# Point mutations in a nanobody directed at a LytR/CpsA/Psr C-terminal domain

The target was a LytR/CpsA/Psr regulator C-terminal domain-containing protein from Pseudonocardiales, and the sequence used may represent a single domain of it.

Target sequence: MAAPAPAPSGGGNGGSAARAGGGGTSVTQVPLRVYNNSTISGLATRAADDFRRAGWPIDEIGNYPHGIIPTTTVYYRPGTDEEAPAKALAERFGMRANPRFEGLQHATPGIIVIVTSDYGR

Starting nanobody (VHH): QVQLVESGGGLVQAGGSLRLSCAASGFTKPVWRMEWYRQAPGKEREGVAGIMGDGHGTRYADSVKGRFTISRDNAKNTVYLQMNSLKPEDTAVYYCNVAFIVGADGVDDYWGQGTQVTVSA

A model of the two together, with the target as the first chain:
Amino acid sequence: MAAPAPAPSGGGNGGSAARAGGGGTSVTQVPLRVYNNSTISGLATRAADDFRRAGWPIDEIGNYPHGIIPTTTVYYRPGTDEEAPAKALAERFGMRANPRFEGLQHATPGIIVIVTSDYGR
Amino acid sequence: QVQLVESGGGLVQAGGSLRLSCAASGFTKPVWRMEWYRQAPGKEREGVAGIMGDGHGTRYADSVKGRFTISRDNAKNTVYLQMNSLKPEDTAVYYCNVAFIVGADGVDDYWGQGTQVTVSA
């Protein structure tokens, strides 16, 4: 599916794009790929469990071994149906939301969360 | 088995310099990441600097940027922290951390015993 405007109605992985300040249950149908870029073993699994309990489907859990990511960040493709859900997730869990950087440009569509040692404080 | 030996700490006047070393041994696979942490009395342990196992990619805490430099010698599995323009606020026990990727979300890491750095006014 081409990435339509944010807040698509119906279909696919479900829900609408997140509403600002709303806590975002309408966007929890967008699946997440969660990657660990910290030295804390199992951090991505723990974060994914937290996200799953909040209603977010988890597509993949793994390590992001490239570089040192300074702050836990939710990455999205700007101007796509990923942007609003990514920002809602970030607000819900106190994380940063940024457009994908160059190293993620070739990854398939979807929301990517890279967790670092600051996750969960 | 795996051993981390930190050295180079001590007492120094403000404005002075110290070079910390962390020699790592007992590894059978390449190190993924090496980092320095510090803990001042009454404070939580904080990350100071990190370097990727291949020597590319470094990260510094804002409080030490421009003053501290992390480096490594891959042949000796040794990481260094060059600390210049030291301030009393840099007084802490400094710890070396060495990490390896294991599995999809697993990280094995090892800590040194710490070396005291004291910066007098």
């Amino acid at each position: 599916m081409a990435a339509p405007a944010p807040a698509p109605s119906g279909g696919g992985n479900g829900g609408s794009a997140a509403r600002a300040g709303g806590g975002g249950t309408s966007v929890t149908q967008v699946p997440l790929r969660v990657y660990n870029n910290s030295t804390i073993s199992g951090l991505a699994t723990r974060a994914a469990d937290d996200f799953r309990r909040a209603g977010w489907p988890i597509d993949e859990i793994g390590n992001y071994p490239h570089g040192i990511i300074p702050t836990t960040t939710v990455y999205y493709r700007p101007g796509t149906d990923e942007e609003a859900p990514a920002k809602a997730l970030a607000e819900r869990f106190g994380m940063r939301a940024n457009p994908r950087f160059e190293g993620l440009q070739h990854a398939t569509p979807g929301i990517i969360v890279i967790v670092t040692s600051d996750y969960g404080r | 088995q795996v051993q981390l030996v930190e050295s180079g700490g001590g007492l120094v006047q403000a404005g002075g310099s110290l070079r910390l070393s962390c020699a790592a041994s007992g590894f059978t696979k390449p190190v993924w990441r090496m980092e320095w942490y510090r803990q001042a009395p009454g404070k939580e342990r904080e990350g100071v600097a990190g370097i990727m196992g291949d020597g590319h990619g470094t990260r510094y805490a804002d409080s030490v940027k421009g003053r501290f430099t992390i480096s490594r010698d891959n042949a000796k599995n040794t990481v260094y922290l060059q600390m210049n323009s030291l301030k009393p606020e840099d007084t802490a026990v400094y710890y070396c951390n060495v990490a390896f990727i294991v599995g999809a979300d697993g990280v094995d890491d090892y800590w040194g015993q710490g070396t005291q750095v004291t910066v007098s006014a």

Residues are numbered sequentially along each chain, not by an antibody scheme. The target site had two parts. One ran from N36, through a loop containing N37, S38, T39, S41 and G42, into a helix beginning with L43, A44 and T45. The other comprised the strand from I61 to N63 and the following loop, including P65, G67 and I68. The nanobody met the first part mainly with CDR3 and the second with all three CDRs.

All structures and effects described here were computed by prediction, and none was measured. Each variant carried one mutation and was compared with the incumbent, the best design up to that point.

## M to F at position 52

Changing M to F at position 52, in CDR2, was predicted to impair binding. The methionine had rested against target G67 and I68, whereas the variant could not be placed reliably on the target. A rigid ring may have suited this loop less well than a flexible chain.

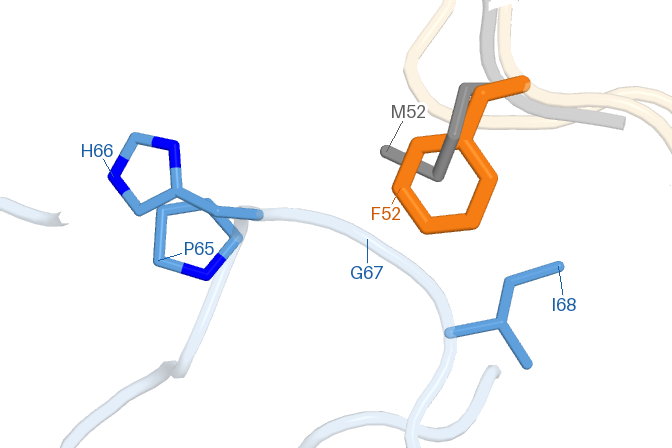
M to F at position 52 beside target P65, H66, G67 and I68, with the old side chain gray, the new one orange and target residues blue. The close-ups each come from a single predicted structure, whose polar contacts are dashed; a bond that most other predictions lack is treated as absent in the text.

## D to Q at position 105

Replacing D with Q at position 105, in CDR3, gave a large predicted loss. The aspartate had hydrogen-bonded to the side chains of target N36 and T45 and to the backbone of A44 and T45, while lying against G42, A44 and I61. No dependable complex emerged with glutamine. The first turn of a helix exposes backbone NH groups that suit a short, negatively charged side chain, and glutamine is both longer and neutral.

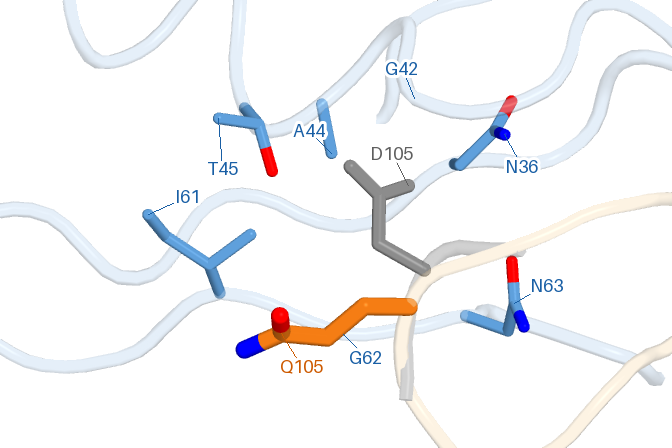
D to Q at position 105, laid onto the earlier design's pose, near target N36, G42, A44 and T45.

## A to R at position 99

The variant with A to R at position 99, at the base of CDR3, came out far behind in the prediction. The alanine had sat against target T39, and with arginine the binding mode became uncertain. A space occupied by a methyl group probably could not accommodate a long, charged side chain.

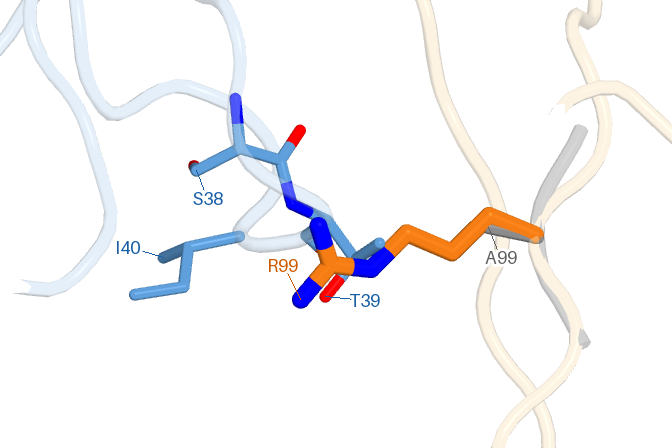
A to R at position 99, laid onto the earlier design's pose, near target S38, T39 and I40.

## V to W at position 107

V to W at position 107, in CDR3, made a poorer predicted binder. The valine had contacted target T39 and S41, with its backbone hydrogen-bonded to S41. The tryptophan variant had no well-defined placement, which suggested that an indole was too bulky for this stretch of loop.

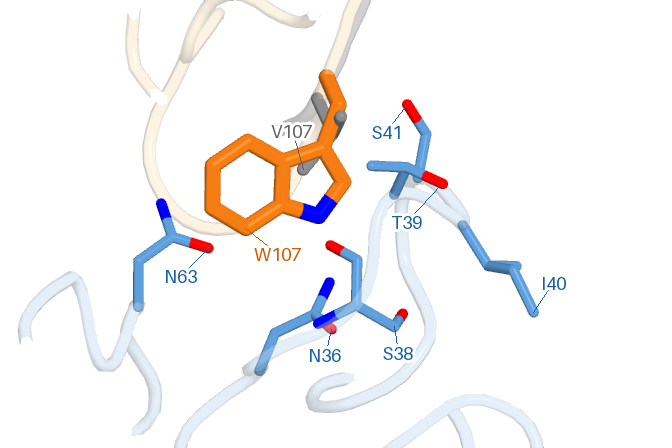
V to W at position 107 near target S38, T39, S41 and N63.

## G to A at position 106

G to A at position 106, in CDR3, gave a large predicted gain. Both residues only grazed target S41 and N63, so the new methyl group added little direct contact. Next door, however, nanobody D105 gained a hydrogen bond to the backbone of target L43, and its own backbone bonded to N63, while nanobody A104 lost its bonds to N63. Alanine allows fewer backbone conformations than glycine and may have settled the loop with D105 better seated at the helix. This variant became the incumbent.

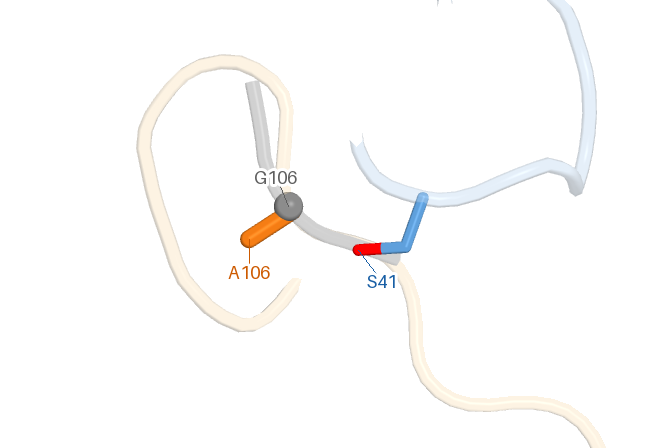
G to A at position 106 beside target S41.

## G to N at position 50

With G to N at position 50, in CDR2, the nanobody came out behind in the prediction. The glycine had scarcely reached target I68. Asparagine lay against it, but nanobody R33 lost its own contact with I68. The mutation appeared to displace a useful contact and put a polar amide beside a hydrophobic side chain.

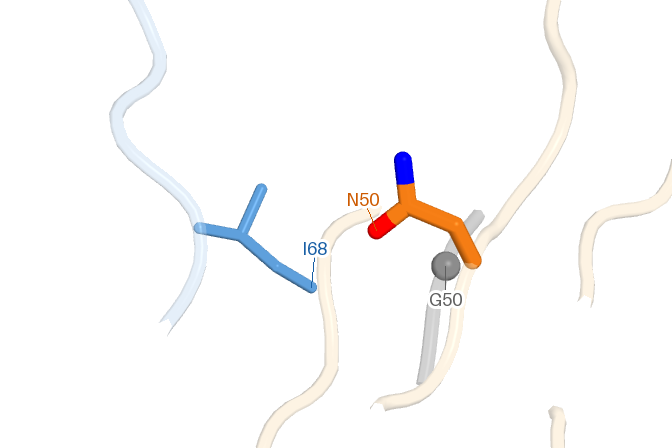
G to N at position 50 beside target I68.

## D to Q at position 105, revisited

D to Q at position 105, now on the incumbent carrying A106, was again predicted to impair binding severely. The aspartate's hydrogen bonds had by then extended to the backbone of target L43 as well as A44 and T45. Glutamine once more left the complex unresolved, so the neighboring alanine had not made this position more tolerant.

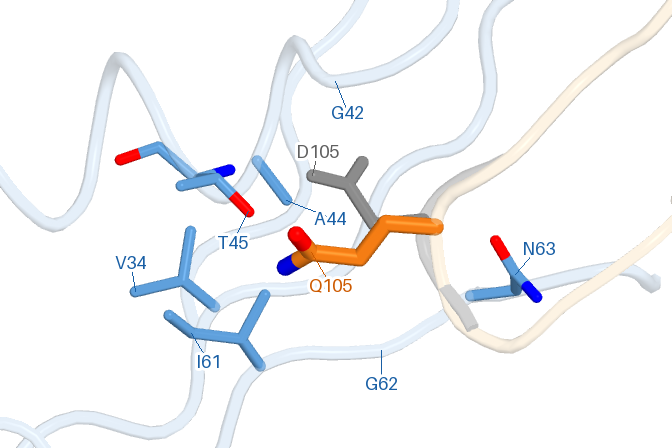
D to Q at position 105, laid onto the earlier design's pose, near target G42, A44, T45 and N63.

## I to M at position 101

I to M at position 101, in CDR3, resulted in a predicted loss. The isoleucine had leaned on target P65. Methionine kept that contact and also reached N63, but nanobody R33 lost a hydrogen bond to target N37. The added reach did not help, perhaps because a branched, less flexible side chain held this region in better order.

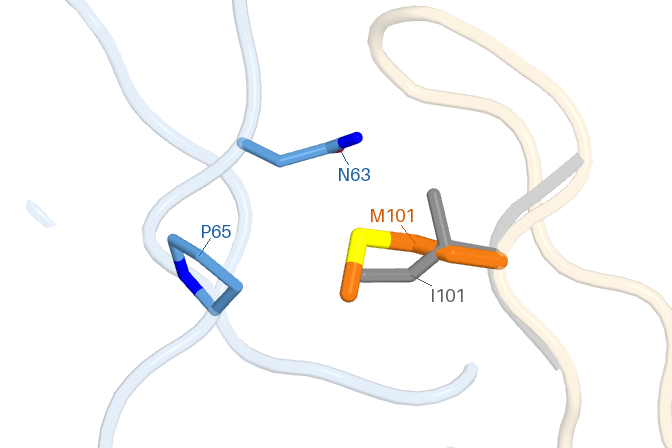
I to M at position 101 beside target N63 and P65.

## V to T at position 107

V to T at position 107 was predicted to impair binding. Threonine preserved the valine's contact with target T39 and its backbone bond to S41, and added a hydrogen bond to the T39 backbone. The nanobody shifted, however, and its A99 lost contact with T39 while its D109 moved against that residue. Together with the tryptophan result, this suggested a preference for a small, nonpolar side chain.

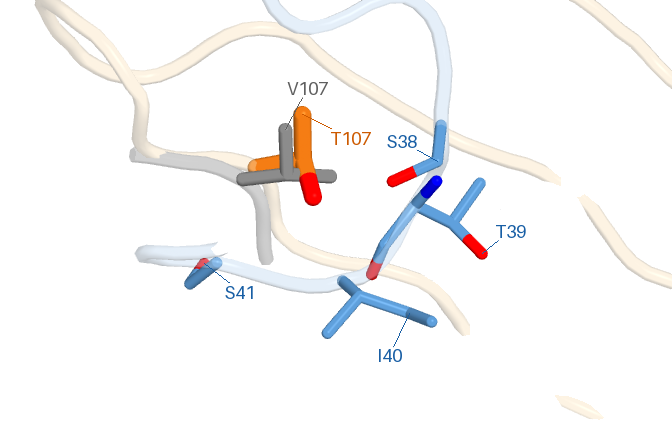
V to T at position 107 near target S38, T39, I40 and S41.

## D to A at position 105

D to A at position 105 produced a much poorer predicted binder. Alanine could not supply the aspartate's side-chain hydrogen bonds to target N36, T45 and the helix backbone, and no trustworthy binding mode was found. Since a smaller residue fared badly too, glutamine's extra length was unlikely to be the whole explanation, and the carboxylate itself appeared to matter.

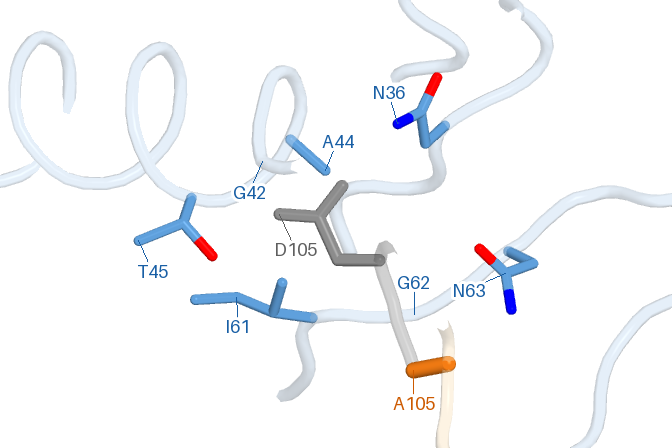
D to A at position 105, laid onto the earlier design's pose, near target N36, G42, A44 and T45.

## G to S at position 103

A large predicted loss followed G to S at position 103, in CDR3. Serine retained the glycine's backbone hydrogen bond to target N63, so the contacts did not explain the result. The loop may have needed a backbone conformation that glycine adopts more easily than other residues.

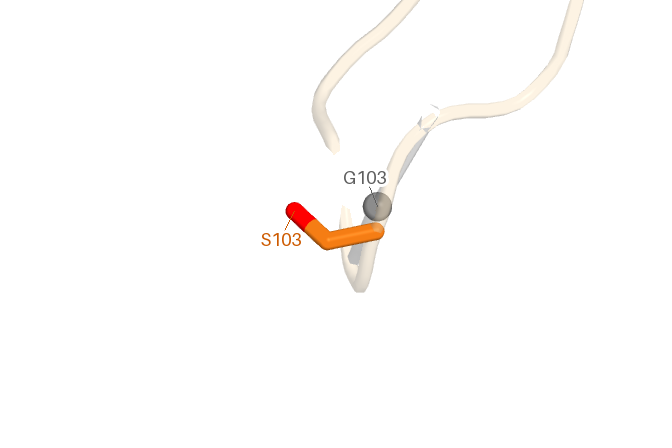
G to S at position 103, with no target residue close enough to be drawn.

## M to W at position 52

The variant with M to W at position 52 came out behind in the prediction. Tryptophan kept the methionine's contacts with target G67 and I68 and added H66. Elsewhere, nanobody E35, I101 and D109 gained contacts with target I68, N63 and T39, respectively. However, nanobody R33 lost a hydrogen bond to N37, and A99 parted from T39. As with phenylalanine, an aromatic ring seemed to disturb the fit that methionine allowed.

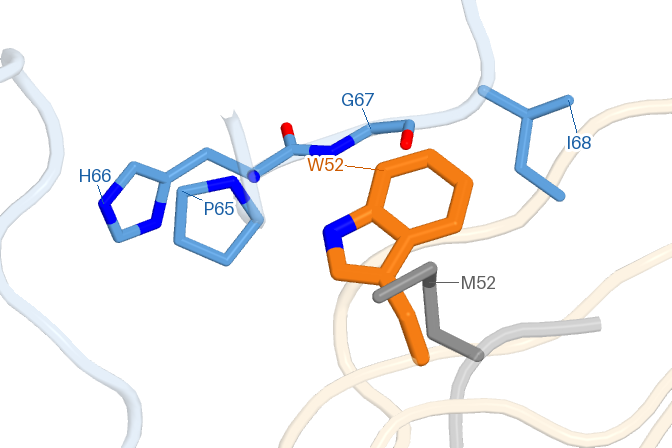
M to W at position 52 beside target P65, H66, G67 and I68.

## D to N at position 109

D to N at position 109, in CDR3, was predicted to improve binding. The aspartate had made only marginal contact with target T39, whereas asparagine hydrogen-bonded to its backbone. A contact between nanobody R59 and target P70 was lost. An amide can donate a hydrogen bond to a backbone carbonyl, which a carboxylate cannot, so either the new bond or the removal of negative charge could have helped. This variant became the incumbent, carrying both A106 and N109.

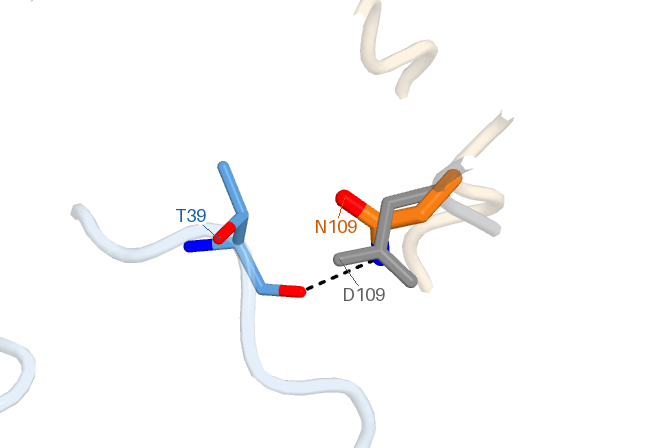
D to N at position 109 beside target T39.

## G to R at position 103

G to R at position 103 made a poorer predicted binder. The glycine's backbone hydrogen bond to target N63 gave way to a glancing contact, while nanobody R33 gained contact with target T39. Serine had kept that bond and still fallen behind, so the shared cause was more plausibly the loss of glycine's conformational freedom.

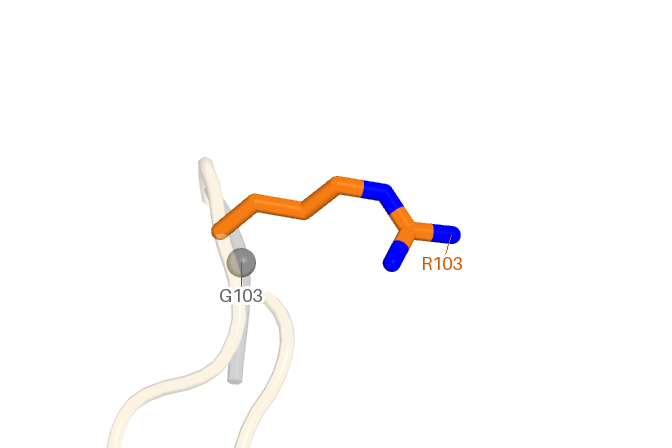
G to R at position 103, with no target residue close enough to be drawn.

## N to K at position 109

N to K at position 109 left predicted binding essentially unchanged. Lysine lay against target T39 without the asparagine's hydrogen bond, and nanobody R33 also came into contact with T39. The bond therefore seemed replaceable, and the earlier gain may have owed more to removing the aspartate's charge. The incumbent kept N109.

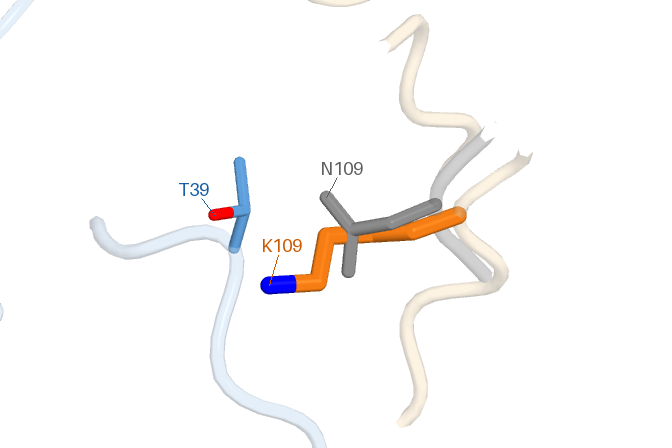
N to K at position 109 beside target T39.

## I to T at position 101

With I to T at position 101, the variant came out far behind in the prediction. Threonine lost the isoleucine's contact with target P65 and touched N63 instead. The backbone hydrogen bonding to N63 also passed from nanobody D105 back to A104, as in the starting design. Threonine is branched like isoleucine but was probably too short and polar to cover the proline. Taken with methionine, it suggested that both shape and hydrophobic reach mattered here.

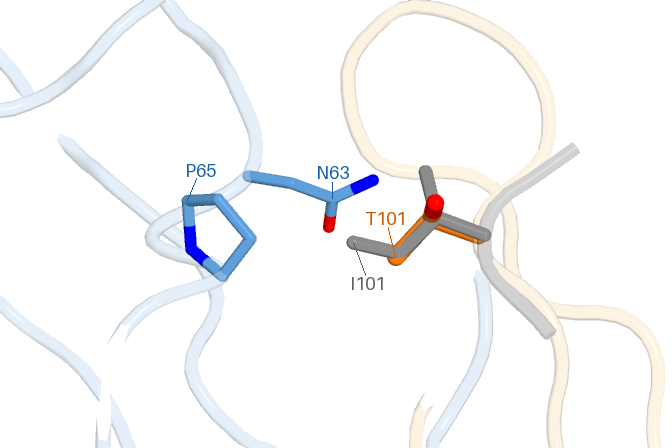
I to T at position 101 beside target N63 and P65.

## The final design and the demands of the site

The best design combined G to A at position 106 with D to N at position 109. It was a much better predicted binder than the starting nanobody, and its interface was modelled with confidence.

Final nanobody: QVQLVESGGGLVQAGGSLRLSCAASGFTKPVWRMEWYRQAPGKEREGVAGIMGDGHGTRYADSVKGRFTISRDNAKNTVYLQMNSLKPEDTAVYYCNVAFIVGADAVDNYWGQGTQVTVSA

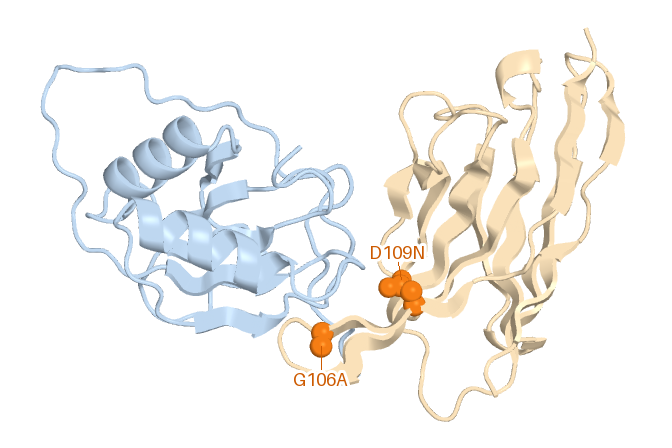
The final complex, with the target pale blue, the nanobody pale orange and the side chains that differ from the start shown as orange spheres.

The predictions favored an interface anchored by nanobody D105, its short acidic side chain engaging target N36, T45 and the backbone of L43 to T45. Around this anchor they favored glycine at position 103 and alanine at 106, both probably for the shape they gave CDR3. Along target T39 and S41, the preferred nanobody residues were a small alanine at 99, a compact nonpolar valine at 107, and asparagine or lysine rather than aspartate at 109.

On the other part of the site, the predictions favored isoleucine at nanobody position 101 against target P65, flexible methionine at 52 against G67 and I68, and glycine at 50, which left room for R33. Nanobody W32, R33 and R59 also contacted the target, but they were never mutated, so their requirements remained untested.

The changes to avoid, as predicted, were replacing D105 or G103, placing aromatic rings at 52 or 107, adding bulk at 50 or 99, and introducing polar threonine at 101 or 107. Extra contacts alone were a poor guide, since several variants gained them while disturbing existing ones and came out behind.